# Designing a minibinder for a plasmid pRiA4b Orf3-like protein

A tryptophan sits near the end of the target chain, offering a broad aromatic face to anything that docks beside it. The site also takes in a short helix with a pair of leucines, several polar loops and a scattering of acidic side chains. The target is a plasmid pRiA4b Orf3-like domain-containing protein from Planctomycetota, possibly just one domain of it. Every structure and binding outcome here comes from computer prediction, not measurement.

Target sequence: MSQPRQEPNPDLLYQFKISLLKFEPSIWRRIQVQDCTLDKLHEHIQSAMGWTNSHLHQFEINGERYGDPELLDDGSGGFHCLDSTATNLSQILPRKKKRFSFKYEYDFGDGWEHEVLFEGRPPLEKNRKYPLCLEGEQACPPEDIGGVWGYADYLEALADPKHERHEEFMEWGGSFEPDKFDSKRATREMKKGLPDWRMM

Starting binder, a 73-residue miniprotein: SRRLRAALILLRRKLYHFRPGRGGVVTYTLRGTRFEFEVTERDGPERRVFDVKVFSPERPEPQFEEIEVPKDR

Folding the sequences together gives this model.
Amino acid sequence: MSQPRQEPNPDLLYQFKISLLKFEPSIWRRIQVQDCTLDKLHEHIQSAMGWTNSHLHQFEINGERYGDPELLDDGSGGFHCLDSTATNLSQILPRKKKRFSFKYEYDFGDGWEHEVLFEGRPPLEKNRKYPLCLEGEQACPPEDIGGVWGYADYLEALADPKHERHEEFMEWGGSFEPDKFDSKRATREMKKGLPDWRMM
Amino acid sequence: SRRLRAALILLRRKLYHFRPGRGGVVTYTLRGTRFEFEVTERDGPERRVFDVKVFSPERPEPQFEEIEVPKDR
């Protein structure tokens, strides 16, 4: 039986820095979100990064995995994860520490690994509408580009007009600008949110 | 099945954001699951609707599903 769900506390605000691992130059976002489920944090990260939430995800926090148990834990005994929709940030973040990090992986084929650094509990400003993306650097690697290696190949191909796949990637990616990031657009995407796909 | 419904939710998210611009069959493999999908978008001005042929190792015959995604805003 699942544990009784606690309501997220809307008076709590958390700040995170999300950094994509194993790729340089660093691709990262700094966000502020009110208390929410881990599933909702996943959606905020997707929107702040610029992905489409079209693959599996997982968090790893203090040795425990959180994700979609329907897809990740099939009851065979080999995989186990806790339900990310049933755990709030207020239940897992340290009460006294101001910094704490955990792992977030998106797309188990492409293997996008992230550090999620909890940076503290800023005061909630009543004249601000949350969530916010405060800042970041670098564009999000395109969905399905093939992980860090595929992205490196993509950038190399775009930069060299004589590359065998240059024309293919130019048509596919258009005017992709790897060094650009727009925090206001990221904020708009976070506020827009994703459709509730469970309401099909 | 519950696993299939969950996998179809992920597929629906991908289809909402992917705009191929024309008809045809597109194959998706959703890593971390055992499902493969063949997807055909129906022509139509009102709704984005996809016919989905589902393959899994648990069944010898493919299953058929329909996915509707919201239109662009």

The binder lays its first helix across the site, from the target's Glu70 and Leu71 to that tryptophan, Trp197. Each step edits the current lead, the best design so far, and is judged against it.

## The middle of the helix and the tail

The first step pairs Leu10Pro with Leu30Gln. The binder's Leu10 rests against the target's His55, Leu56 and Leu71, while Leu30, on a strand, only grazes the target's Ser54 and His55. Predicted binding with the pair worsens, and both are dropped. No reliable docking arrangement emerges. Proline probably disrupts the helix while removing a hydrophobic contact, though the glutamine may share the blame.

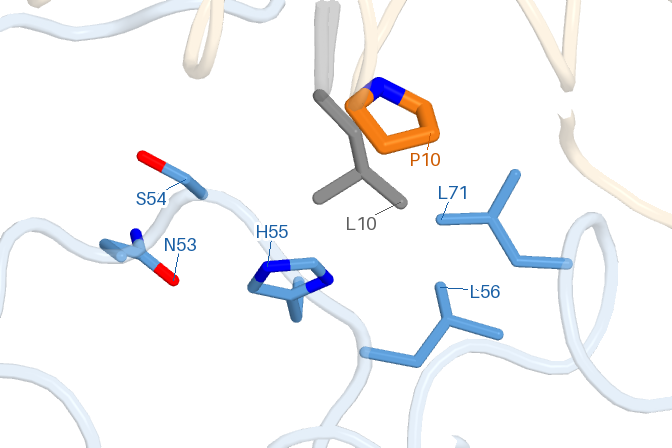
Leu10Pro near the target's His55, Leu56 and Leu71, with the old side chain in gray, the new one in orange and target residues in blue. Only one of the repeated predictions is pictured each time, with dashes for its possible hydrogen bonds; the text follows the consensus of the predictions, so the two can differ.

Arg73Met changes the binder's terminal residue, which lies against the target's Lys192, one positive charge beside another. If this edit goes ahead, the current lead is expected to be matched as a binder, so arginine stays. Methionine finds no lasting contact. Relieving the repulsion and losing the packing may simply cancel out.

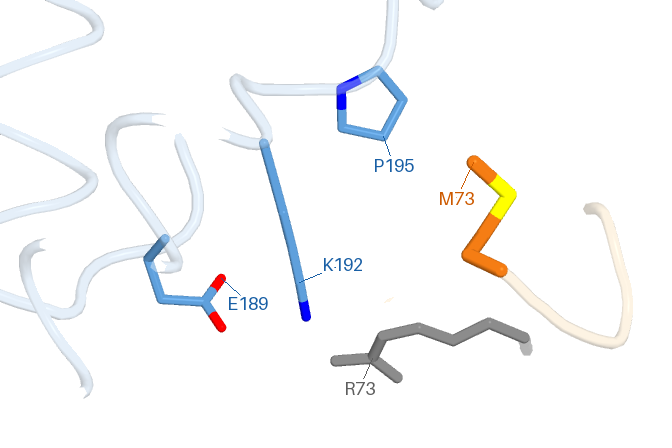
Arg73Met with the target's Glu189, Lys192 and Pro195.

## Around Thr52 and Asp144

His17Tyr alters a helix residue that touches the target's Thr52. Against the target, this variant is predicted to perform better, and it becomes the current lead. Tyrosine keeps Thr52 and also reaches the target's Pro195. Aromatic rings sit well against proline, so the larger ring plausibly fills this space better.

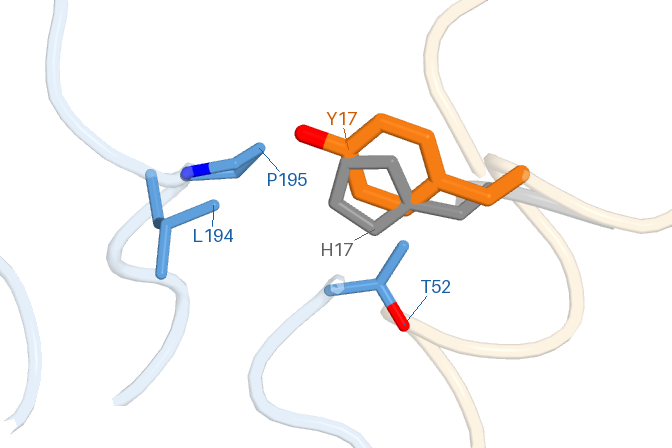
His17Tyr with the target's Thr52, Leu194 and Pro195.

Tyr17Pro replaces the ring now spanning the target's Thr52 and Pro195. Modelled binding worsens sharply, and tyrosine stays. The binder no longer settles into a trustworthy position, probably because proline both removes the aromatic surface and lacks the backbone NH that a helix needs.

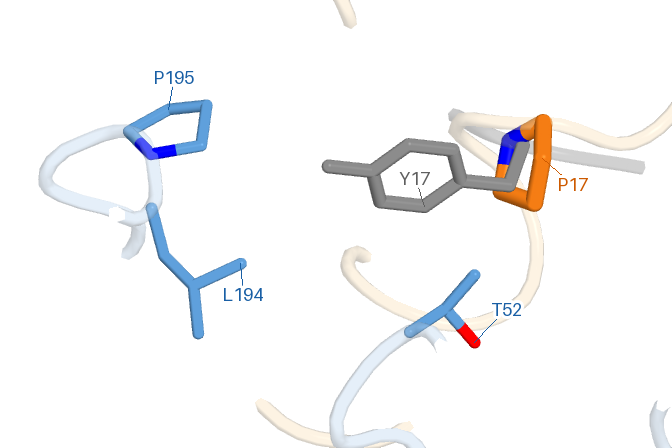
Tyr17Pro with the target's Thr52, Leu194 and Pro195.

Lys14Arg swaps one positive residue for another. The binder's lysine touches the target's Ser54, hydrogen-bonds to His55 and forms a salt bridge with Asp144. With this edit, the current lead is predicted to remain the better binder, so it is set aside. Arginine keeps the salt bridge but touches His55 without the hydrogen bond, and the binder's Arg3 loses a hydrogen bond to the target's Leu71 backbone. Charge alone seems insufficient, and the bulkier tip may fit less well.

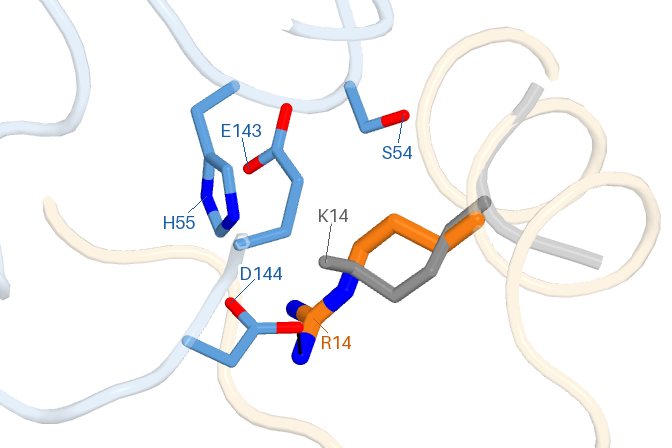
Lys14Arg with the target's Ser54, His55 and Asp144.

## The binder's loops and the Trp197 side

Arg31Thr and Arg73Trp arrive together. In the binder's loops, Arg31 touches the target's Gly109, while Arg73 lies against the target's Lys192 and Pro195 and hydrogen-bonds to the Gly193 backbone. The variant is computed to perform on par with the current lead and is not kept. Threonine touches the target's Phe108 and Gly109, and tryptophan retains only Pro195. Neither arginine looks essential in this pose, although opposing effects could be hiding each other.

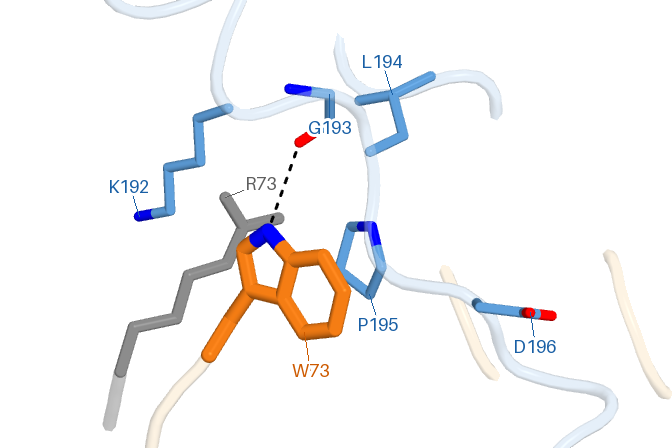
Arg73Trp with the target's Lys192, Gly193 and Pro195.

Arg12Ile edits a helix residue that leans on the target's Trp197 and hydrogen-bonds to its backbone. Predicted binding holds, and the current lead is unchanged. Isoleucine still touches the tryptophan without the hydrogen bond, which suggests that bond is worth little.

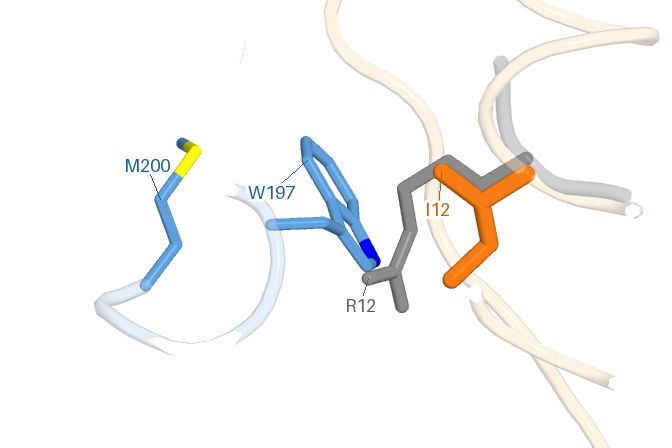
Arg12Ile with the target's Trp197 and Met200.

Tyr17Arg puts a long, charged side chain where the binder's ring meets the target's Thr52 and Pro195. The current lead is expected to stay the better binder, and the edit is discarded. The docking becomes uncertain. Arginine is comfortable in helices, so the likelier problem is that a flexible, charged chain cannot stand in for the ring on this uncharged patch.

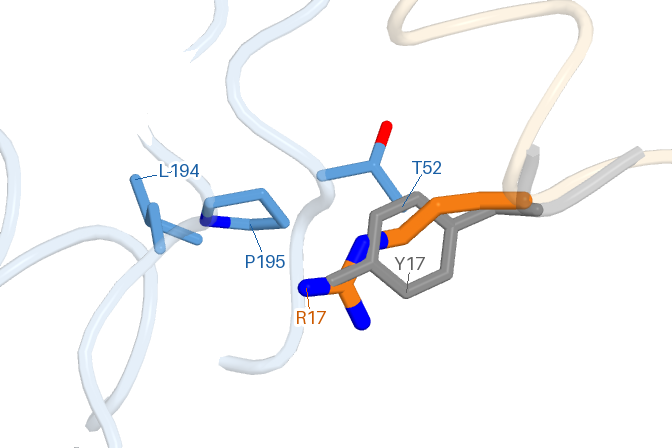
Tyr17Arg with the target's Thr52, Leu194 and Pro195.

Next, Arg12Ala comes with Leu30Ile. The binder's Arg12 still touches and hydrogen-bonds to the target's Trp197, and Leu30 still skims the target's Ser54 and His55. This variant is predicted to outperform the current lead, and both edits carry forward. Alanine stays in contact with Trp197, which the binder's Val69 now also meets, while isoleucine edges toward the target's Leu56. Alanine favors helices and isoleucine favors strands, so a steadier binder fold is a possible reason, but neither edit can be credited alone.

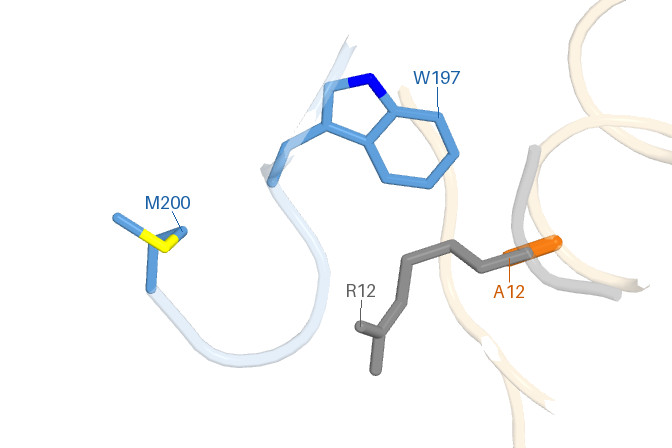
Arg12Ala with the target's Trp197 and Met200.

Arg31Asn shortens the binder loop residue that now lies against the target's Phe108 and Gly109. Modelled binding improves by a wide margin, making this the current lead. The binder shifts, and asparagine hydrogen-bonds to the target's Asp74 and the backbone of Leu72. The binder's Arg2 gains a salt bridge with the target's Asp73 and touches Asp74 and Gly75, while its Lys14 gives up hydrogen bonds to the target's Ser54 and His55. The short amide seems to anchor a pose that makes better use of the acidic loop.

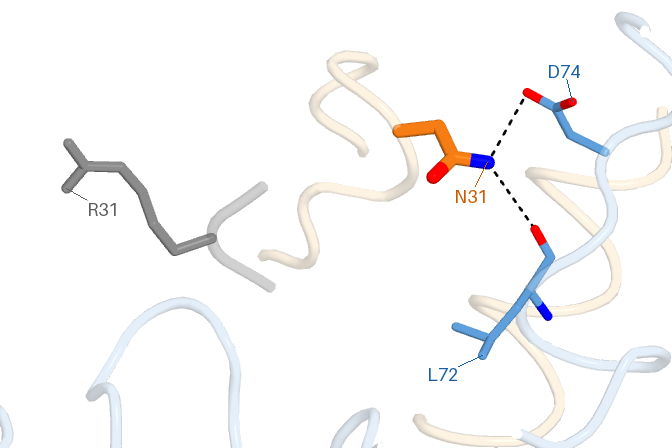
Arg31Asn with the target's Leu72 and Asp74, the old binder laid onto the new pose.

Arg47Trp enlarges a binder loop residue that only brushes the target's Met199 and Met200. The current lead is expected to be matched, so the edit is left behind. The new ring meets the target's Trp197 and Arg198, but the binder's Arg13 loses Trp197 and its Arg5 loses the target's Glu70. Contacts appear to be traded with no net gain.

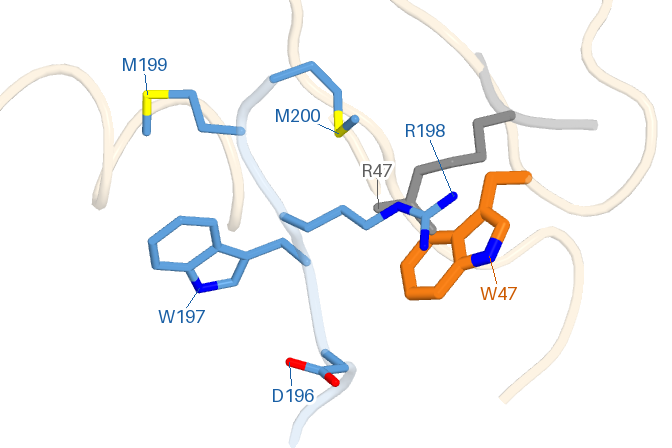
Arg47Trp with the target's Trp197, Arg198, Met199 and Met200.

## Along the helix face and its flanks

Lys14Asn removes the charge from the binder residue that touches the target's Ser54 and pairs with Asp144. The variant is predicted to perform worse and is dropped. Asparagine keeps Ser54 but loses the salt bridge. Taken with the arginine result, this suggests the position needs both lysine's charge and its slender shape.

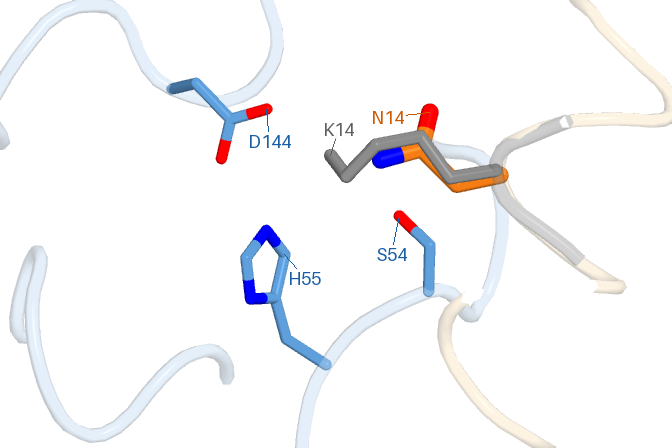
Lys14Asn with the target's Ser54, His55 and Asp144.

Ala6Glu is combined with Arg73Trp. The binder's Ala6 sits against the target's Leu71, and Arg73, still beside the target's Lys192, now forms a salt bridge with Glu189. Computed binding worsens greatly, and neither edit is kept. Glutamate still touches Leu71 but lands near the target's Asp68, while tryptophan trades the salt bridge for contacts along the target's Lys192 to Pro195. The pose moves, pulling the binder's Arg2 off the acidic loop. Repulsion from the glutamate is the likelier cause, since tryptophan was tolerated earlier, but that was in another pose and another pairing.

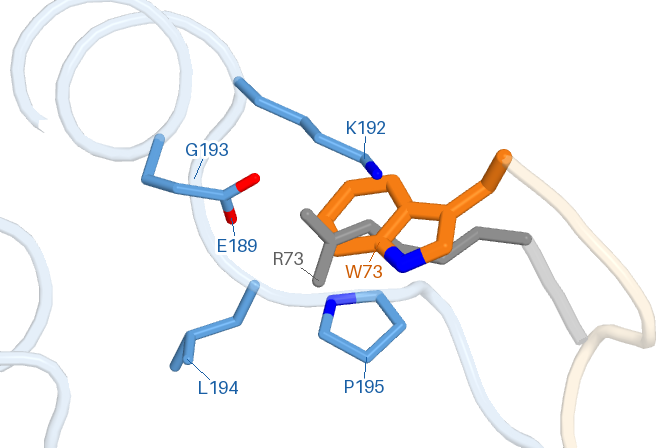
Arg73Trp with the target's Glu189, Lys192, Leu194 and Pro195.

Arg13Tyr comes with Asn31Val. The binder's Arg13 hydrogen-bonds to the side chain and backbone of the target's Asn53 and touches Ser54 and Trp197, while Asn31 holds the target's Leu72 and Asp74. The current lead is predicted to remain the better binder and stays in place. Tyrosine reaches the target's Leu194 and Pro195 but forfeits the Asn53 hydrogen bonds. Valine, with no polar side chain, ends up by the target's Phe108 and Gly109 as the pose shifts and the binder's Arg2 leaves the acidic loop. Either loss could explain the result.

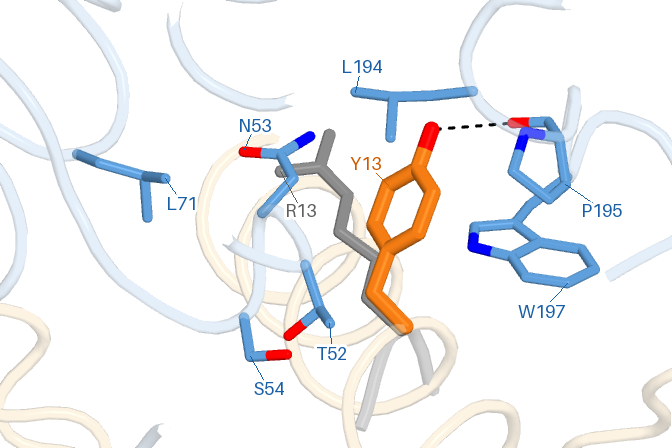
Arg13Tyr with the target's Asn53, Ser54, Pro195 and Trp197.

Tyr17Val is paired with Glu68Ile. In this pose the binder's Tyr17 touches only the target's Thr52, and its Glu68, on a strand, is at the fringe of the target's Met200. The variant is expected to perform worse, so both edits are dropped. Valine keeps Thr52 and isoleucine makes no stable contact, so the contacts explain little. Valine's smaller surface and poor fit in helices may contribute.

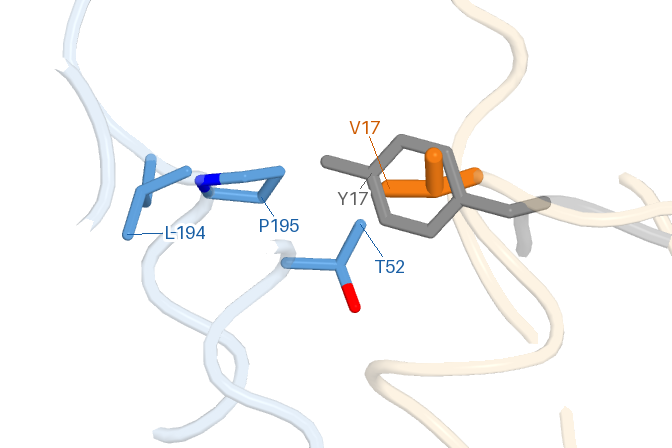
Tyr17Val with the target's Thr52, Leu194 and Pro195.

Arg13Asn and Glu68Arg change the binder residue spanning the target's Asn53, Ser54 and Trp197, along with the one grazing Met200. Predicted binding worsens steeply, and the pair is discarded. Asparagine keeps the hydrogen bond to the Asn53 backbone but loses the one to its side chain and falls short of Trp197. The new arginine finds no regular partner, and the binder's Arg3 loses its salt bridge with the target's Asp74. Lost reach at position 13 is a plausible cause, though the charge reversal at 68 could also matter.

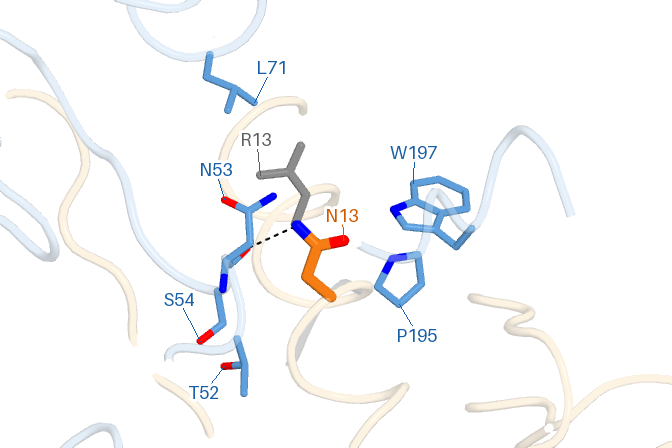
Arg13Asn with the target's Asn53, Ser54 and Trp197.

Arg47Gln neutralizes the binder loop residue that skims the target's Met199 and Met200. The prediction has the current lead matched, and arginine stays. Glutamine makes no persistent contact, which, like the tryptophan result, suggests a peripheral position.

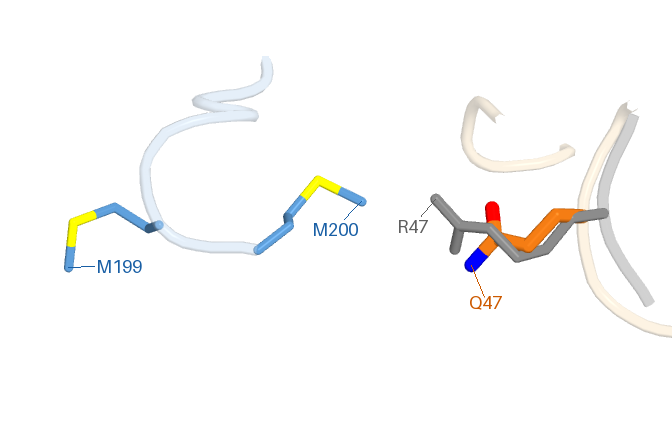
Arg47Gln with the target's Met199 and Met200.

## What this target wants

The best design overall carries Arg12Ala, His17Tyr, Leu30Ile and Arg31Asn. It is predicted to bind far better than the start, with a confidently modelled interface.

Final binder: SRRLRAALILLARKLYYFRPGRGGVVTYTINGTRFEFEVTERDGPERRVFDVKVFSPERPEPQFEEIEVPKDR

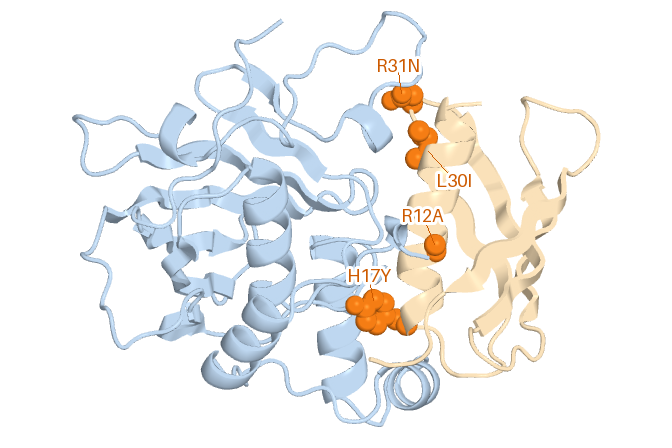
The whole final complex, with the target in pale blue, the binder in pale orange and side chains that differ from the start as orange spheres.

The predictions favor an unbroken helix with a nonpolar patch, the binder's Ala6, Ile9 and Leu10, over the target's Leu71. At the start of that helix, the binder's Arg2, Arg3 and Arg5 pair with the target's Asp73, Asp74 and Glu70, although none is edited here. Beside them, binder position 31 does best with a short amide that hydrogen-bonds to the target's Leu72 backbone and Asp74, the clearest single-edit gain.

Farther along the binder's helix, the predictions prefer lysine at 14 for the target's Asp144 and tyrosine at 17 against its Thr52. They also lean toward arginine at 13, long enough to link the target's Asn53 and Trp197, though that evidence comes from paired edits. Alanine at 12 and isoleucine at 30 are favored as a pair, while binder positions 47 and, less certainly, 73 tolerate change.

The predictions argue against proline in the helix, replacing the binder's Lys14 even with arginine, and probably an acidic side chain at binder position 6, near the target's Asp68. Extra aromatic bulk at the rim brings new contacts but no predicted gain.